# Binding an exposed helical surface of uridine kinase

A surface that mixes aromatic and aliphatic side chains with charged ones poses a chemical problem: covering its nonpolar atoms also takes water away from the charges nearby. This site on uridine kinase from Psychrobacillus presented such a surface to a 68-residue minibinder. All structures and binding effects described here were inferred by computation, and none was observed in an experiment.

Target sequence, possibly a single domain of the enzyme: MRILQNVIEEINQLEKIDRPYIIGMDGLSGSGKTTLSEKIKEELMNEGFQVIVIHIDHLIVERAKRYNTGHPEWYEYYALQWDVQCIKENLFKAVHQKSNHLYLPFYDFDKDQSYSQSINIGQCSIILIEGVFLQRNEWKSFFDFMIYLDCPRDMRNARVLQRDAYIGDMNERLKKYERRYWKGEEYYLLEVDPLKKSDIIIRNL

Starting binder sequence: MSQKDKKWFTDFALEFIDGILYNPDFTEEEKGRRIANIVKQVVKELTPEEAEEFEKKALEKILKYLSQ

Predicted complex (target, then binder):
């Protein structure tokens, strides 16, 4: 894919540094960023990089911290679904401080608990972070390169609804998506304007 | 942007402004900065008449908050 080749070429031109590069694959839910991140990882490994992929959706907090908090649901999704400061310290700052290990708060869905897990990054040349809301003010400055997967809202929403078709009543699901997930995404677009700040924008996947 | 999309977009922006104003986690300075950024981003997508109407509604929310 020519777009993928352009991304790899830009990453190869990055100024040499004495730590892993932090590369972001930002995009809203249903944009296809997980699939694209796997393809980018494969191409970077073919170029000789040692790549670790971190999926931000695996680092969410337990439900009691992100539901029924008294805040609007869009804020719970945007701001409270992740321990933003913990991730800043234990992922972003740790990499910039040249740590050989990361201690990240991985979420266990079955137990509804977050617990610290160690990731050895001593041989890593690239940490590829994939997820939503990556360009929040607390994290934006730590990225060496930012890819944004820009997908039209109607297409993203259709993909999410199709993917989750097995989950419960359709009308209740649509109401939850609108008040929580889609509003949270709109807040991100307004507050951060990720298209303006990204190094490469990928459209039409 | 279609008129349907503009209404949905501006309605959400007004909800975001309320959420910011009444969020105890933000300082008053942070509330002001975030709301100003939202208004700036929203009016970029509007005609002058639409922008004036949106700005009036946003100001009404801010004035209501400050009166409490």
């Amino acid at each position: 894919m020519r777009i993928l080749q352009n991304v790899i070429e830009e990453i190869n031109q990055l100024e040499k540094i004495d730590r892993p590069y932090i590369i972001g694959m930002d995009g809203l839910s249903g944009s296809g960023k997980t699939t694209l991140s796997e393809k980018i990882k494969e191409e970077l490994m073919n170029e000789g990089f040692q790549v670790i992929v971190i999926h931000i959706d695996h680092l969410i907090v337990e439900r009691a911290k992100r539901y029924n908090t008294g805040h609007p649901e869009w804020y719970e999704y945007y701001a409270l679904q992740w321990d933003v400061q913990c991730i800043k310290e234990n992922l972003f700052k740790a990499v910039h401080q040249k740590s050989n290990h990361l201690y990240l708060p991985f979420y266990d869905f079955d137990k509804d608990q977050s617990y610290s897990q160690s990731i050895n990054i001593g041989q890593c040349s690239i940490i590829l972070i994939e997820g939503v809301f990556l360009q929040r003010n607390e994290w934006k400055s730590f990225f060496d390169f930012m890819i944004y997967l820009d997908c039209p809202r109607d297409m993203r929403n259709a993909r999410v609804l199709q993917r989750d078709a097995y989950i419960g009543d359709m009308n209740e699901r649509l109401k939850k998506y609108e008040r929580r997930y889609w509003k949270g995404e709109e807040y991100y677009l307004l507050e951060v304007d990720p298209l303006k700040k990204s190094d490469i924008i990928i459209r039409n996947l | 942007m279609s008129q349907k999309d503009k209404k949905w977009f501006t309605d959400f922006a007004l909800e975001f402004i309320d959420g910011i104003l009444y969020n105890p986690d933000f300082t008053e300075e942070e509330k002001g900065r975030r709301i100003a950024n939202i208004v700036k981003q929203v009016v970029k997508e509007l005609t002058p008449e639409e922008a004036e109407e949106f700005e009036k509604k946003a100001l009404e929310k801010i004035l209501k908050y400050l009166s409490q």

In the starting model, the binder's first helix laid W8, F9, F12, E15 and F16 against a mostly helical patch around target K183, E186 and L190. A binder loop met target Y75, and the second helix reached target Y187, L190 and E191. Each candidate was made from the best design so far, called the reference, and compared with it.

## The loop and its flanking helices

D25E/F26V was expected to give a weaker binder. In the reference loop, D25 had grazed target H71 and Y75, while F26 rested against Y75. The candidate could not be placed reliably on the target. Loss of the aromatic contact was a plausible cause, although the two replacements were not tested apart.

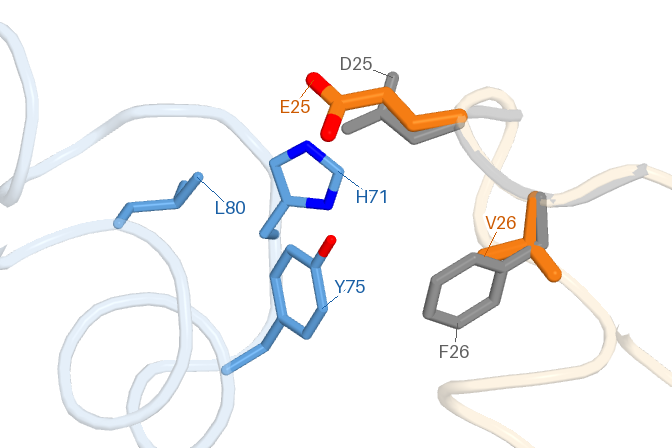
D25E/F26V laid onto the reference pose near target H71, Y75 and L80, with old side chains in gray, new ones in orange and target residues in blue. Only one of the repeated predictions is pictured each time, with dashes for its possible hydrogen bonds; a bond that most other predictions lack is treated as absent in the text.

The pair F16V/R34V was expected to reduce affinity. Binder F16 had lain among target W74, K183, E186, Y187 and L190, and binder R34 had made a hydrogen bond to Y187 and a salt bridge to E191. Valine offers neither a broad ring nor a charge, so either replacement could have been responsible. No dependable model of the complex emerged.

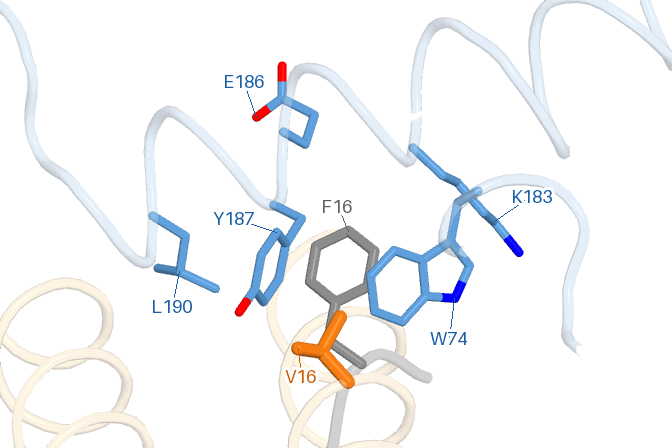
F16V among target W74, K183, E186, Y187 and L190.

R33E, in the second helix, was expected to leave affinity about the same, and it was not kept. Neither side chain held a steady target contact, which probably explained why reversing the charge mattered so little. Elsewhere, binder K44 came near the like charge of target K196.

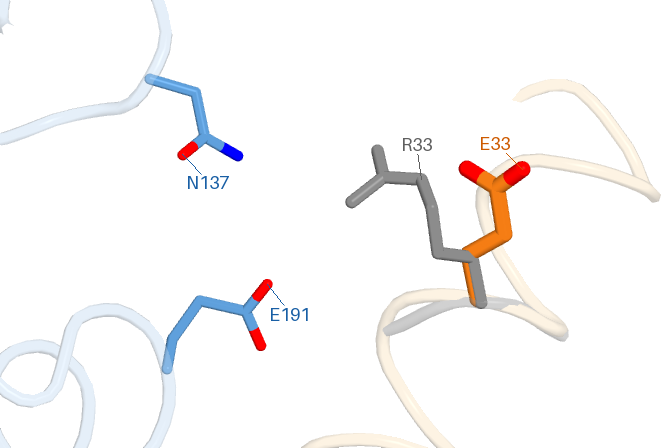
R33E near target N137 and E191.

In the first helix, F12R was expected to hurt. The phenylalanine had leaned on target K183 and E186, whereas the arginine candidate had no well-defined placement. A long, positive side chain may have been a poor neighbor for K183.

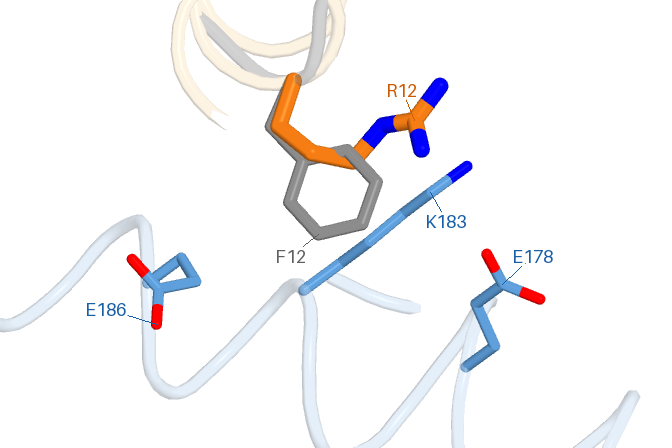
F12R laid onto the reference pose beside target E178, K183 and E186.

## Polar side chains around the nonpolar patch

N37Q was expected to enhance affinity, and this candidate became the reference. From the second helix, asparagine had hydrogen-bonded to the backbone of target E191. Glutamine, longer by a methylene group, bonded to the backbone of L190 and lay against E191. Binder R33 also gained a salt bridge to E191, and binder I38 settled against L190, suggesting that the extra reach let the helix sit more favorably.

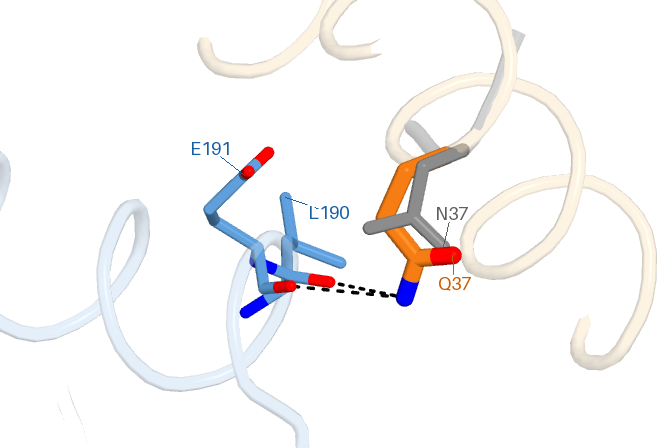
N37Q beside target L190 and E191.

With R34W, the design was expected to be a far weaker binder. Arginine had linked the second helix to target Y187 and E191. Tryptophan cannot form a salt bridge, and its rigid ring may have fitted poorly, but the modelled complex was too uncertain to show this.

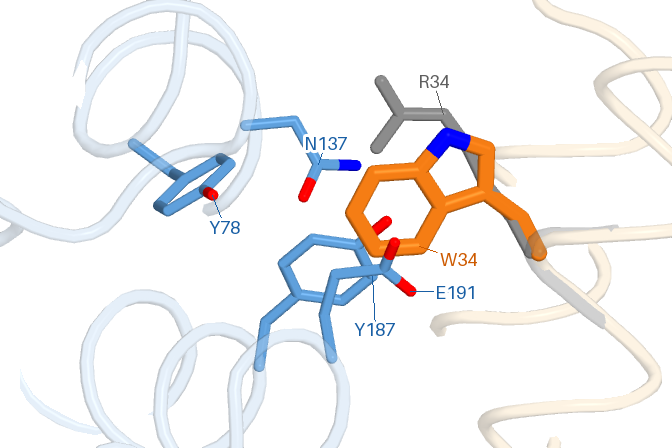
R34W laid onto the reference pose among target Y78, N137, Y187 and E191.

The loop replacement N23G was expected to hurt greatly. It removed the side chain that hydrogen-bonded to target Y75, and no convincing binding position remained. Glycine also frees the backbone, so a looser loop may have contributed.

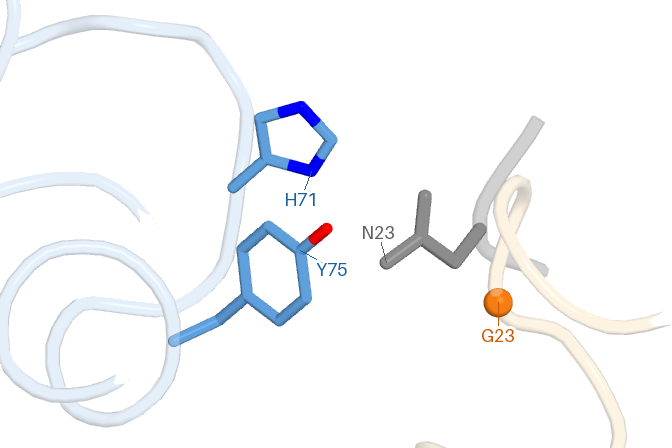
N23G near target H71 and Y75.

E15Q was expected to reduce affinity sharply. Binder E15, in the first helix, had lain along target K183 and formed a salt bridge with it. The candidate's placement was unresolved, but glutamine keeps nearly the same shape, which pointed to the lost negative charge as the cause.

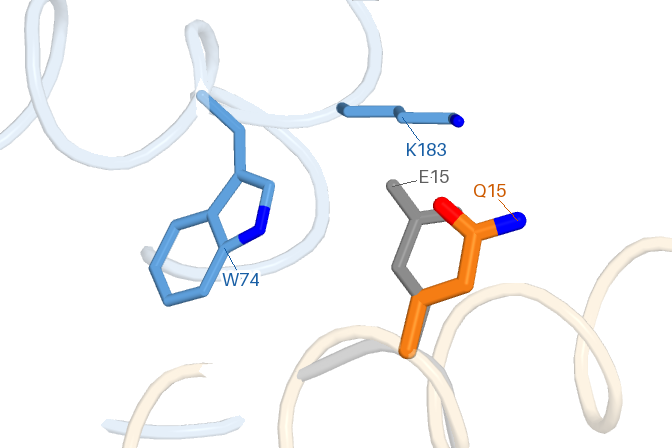
E15Q laid onto the reference pose beside target W74 and K183.

A much weaker binder was expected from Q41M. In the second helix, glutamine had rested on target L190. Methionine might seem a natural partner for leucine, yet the candidate found no reliable fit. The contacts did not explain so large a loss.

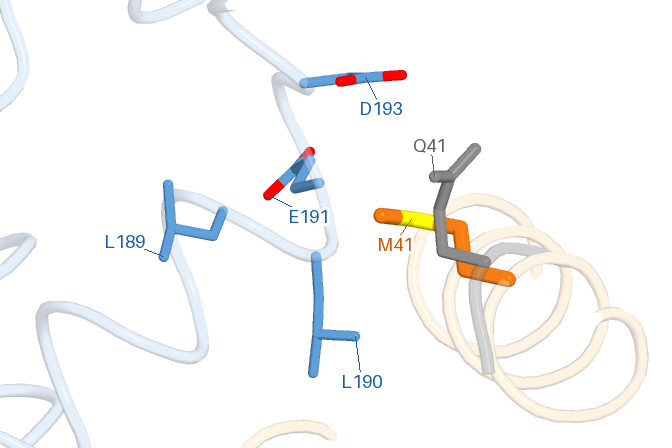
Q41M near target L189, L190, E191 and D193.

## The margins of the second helix

E45Q was expected to help, and it was carried forward with N37Q. Neither residue touched the target consistently, so direct contacts offered no explanation. Removing a negative charge may have eased longer-range repulsion from the target's acidic residues.

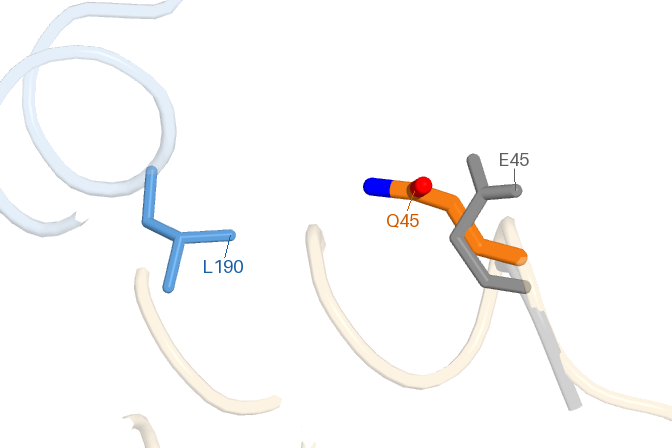
E45Q with target L190.

On this new reference, R33E was expected to reduce affinity. Binder R33 now had a salt bridge to target E191 to lose, and glutamate made no lasting contact in its place. Binder R34 also came to rest on E191 and gave up its hydrogen bond to target Y187. A replacement that had been neutral earlier apparently became costly once its surroundings changed.

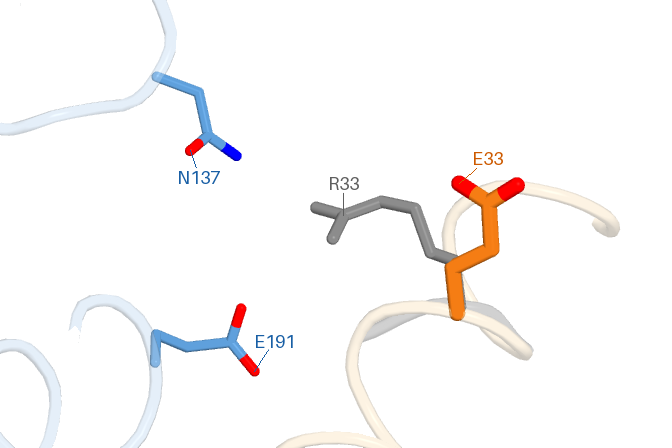
R33E beside target N137 and E191.

## The surface facing target K183, E191 and Y75

F12T/R34K was expected to make a far stronger binder, and both replacements entered the reference. Threonine kept the contact with target K183 but not E186, while lysine kept the salt bridge to target E191 without the hydrogen bond to Y187. Binder W8 gained contact with target E178 and K183, binder I38 reached E191, and binder R33 lost its salt bridge. The smaller side chains may have let their neighbors fit more closely, but neither replacement could be credited alone.

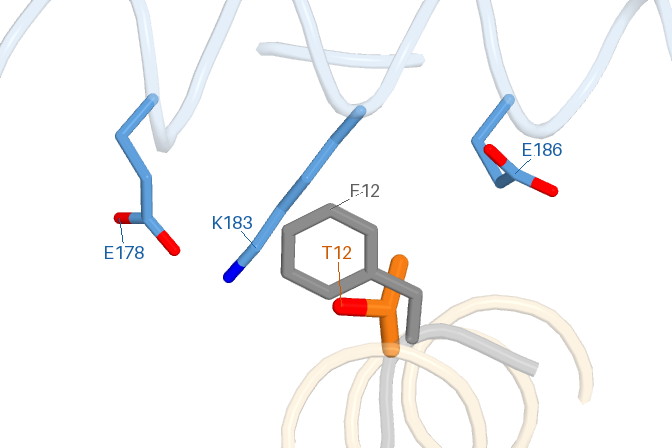
F12T beside target E178, K183 and E186.

E15P was expected to hurt severely. It removed the salt bridge to target K183 and left the binder without a trustworthy placement. As with E15Q, the missing charge was a likely cause, and proline, which lacks a backbone amide hydrogen, may also have disturbed the first helix.

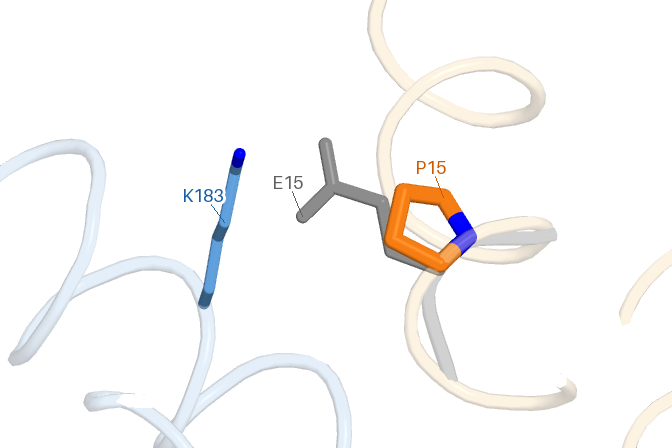
E15P laid onto the reference pose beside target K183.

The candidate carrying I38T was expected to be a much weaker binder. Isoleucine had extended from the second helix across target Y187, L190 and E191, whereas threonine only brushed E191. The smaller, more polar side chain probably left nonpolar surface poorly covered.

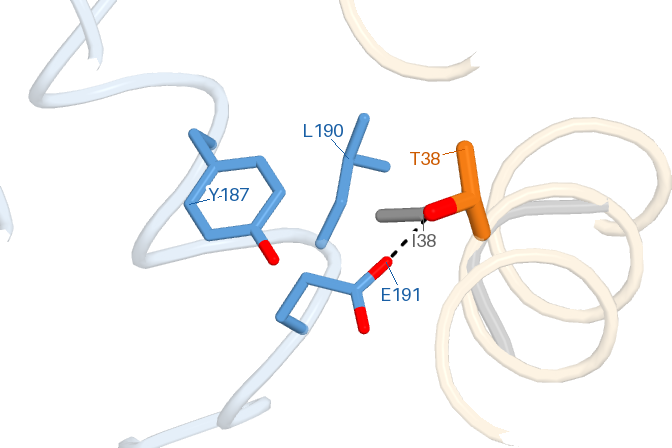
I38T beside target Y187, L190 and E191.

Little change in affinity was expected from N23Q, so the reference stayed. Glutamine hydrogen-bonded to target H71 and Y75 and lay against Y75, but binder F26 lost its own contact with that tyrosine. The gain and loss within the loop seemed to cancel.

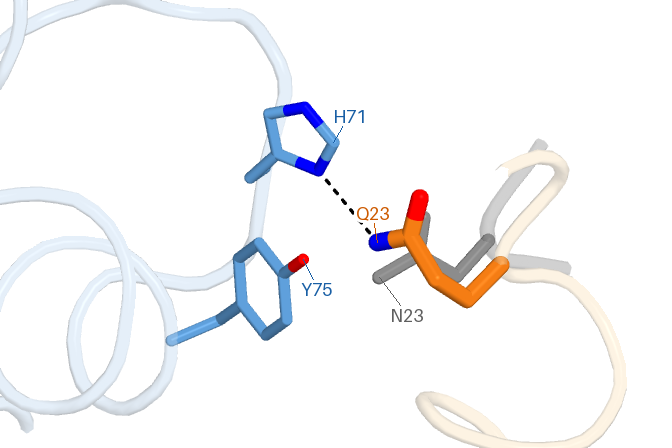
N23Q beside target H71 and Y75.

K34P was expected to reduce affinity greatly. The salt bridge to target E191 vanished, proline found no steady partner, and the binder shifted on the target. Binder N23 and F26 lost their hold on target Y75, and binder Q37 lost its bond to the L190 backbone. Such widespread changes suggested that proline had distorted the second helix as well as removing a charge.

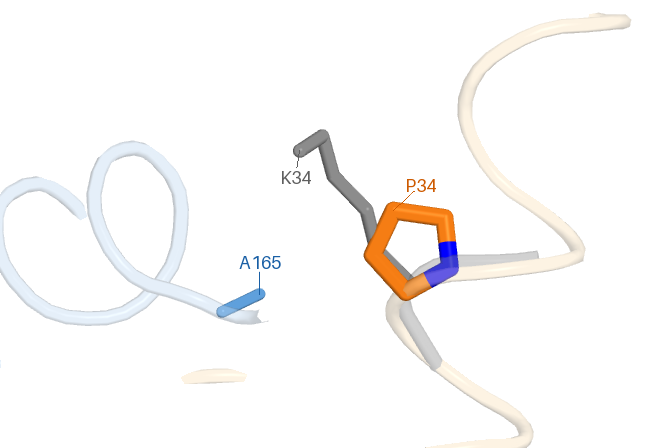
K34P near target A165, with the old binder laid onto the new pose.

F16L was expected neither to help nor to hurt appreciably, and it was not adopted. Leucine still touched target W74, E186 and Y187, but no longer K183 or L190. Neighbors may have compensated, as binder W8 moved from K183 to W182, binder T12 reached E186, and binder E15 lay against K183. Binder N23 also lost its hydrogen bond to target Y75, which suggested that this bond alone did not account for the cost of N23G.

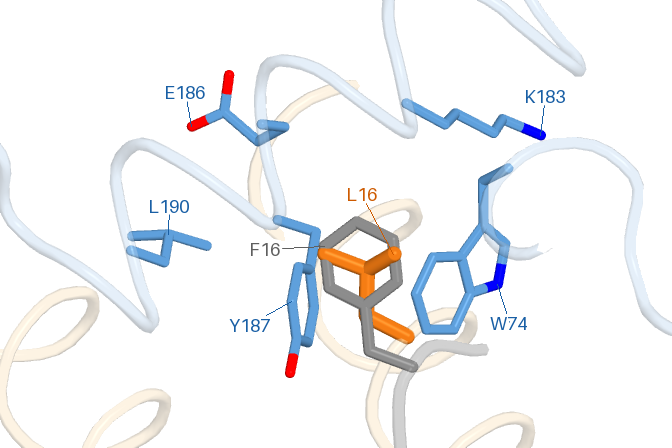
F16L among target W74, K183, E186, Y187 and L190.

## The whole interface

The best design of the series carried F12T/R34K/N37Q/E45Q. It was expected to be a far stronger binder than the start, and its interface was modelled with confidence.

Final binder sequence: MSQKDKKWFTDTALEFIDGILYNPDFTEEEKGRKIAQIVKQVVKQLTPEEAEEFEKKALEKILKYLSQ

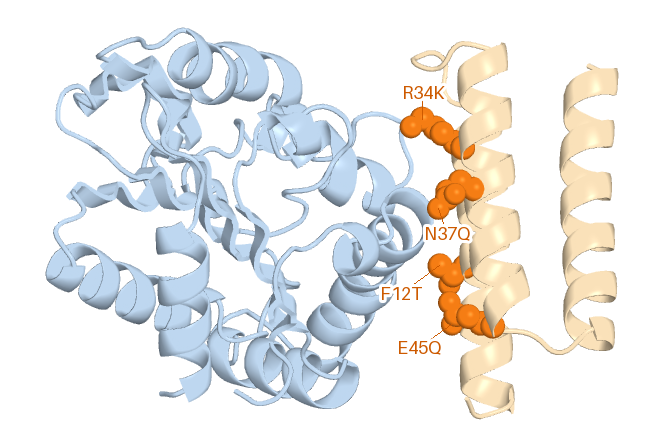
The whole final complex, with the target in pale blue, the binder in pale orange and the side chains of F12T/R34K/N37Q/E45Q as orange spheres.

The predictions favored a nonpolar center over target W74, Y187 and L190, with phenylalanine or leucine at binder position 16 and isoleucine at 38. Binder W8, F9 and V42 extended the contact surface, though they were never varied. Around that center, the predictions favored complementary charges: glutamate at binder position 15 for target K183, and a positive side chain at 34 for target E191. Lysine at 34 together with threonine at 12 was the best combination tried.

Along the binder's second helix, the models preferred glutamine at 37 to reach the target backbone, glutamine over methionine at 41, and glutamine over glutamate at 45. In the loop facing target Y75, they favored an amide side chain at 23 and retention of the binder's D25 and F26 as a pair. They disfavored proline at helical positions 15 and 34, loss of either charge there, glycine at 23, arginine at 12, threonine at 38, and glutamate at 33 when it displaced a salt bridge to target E191.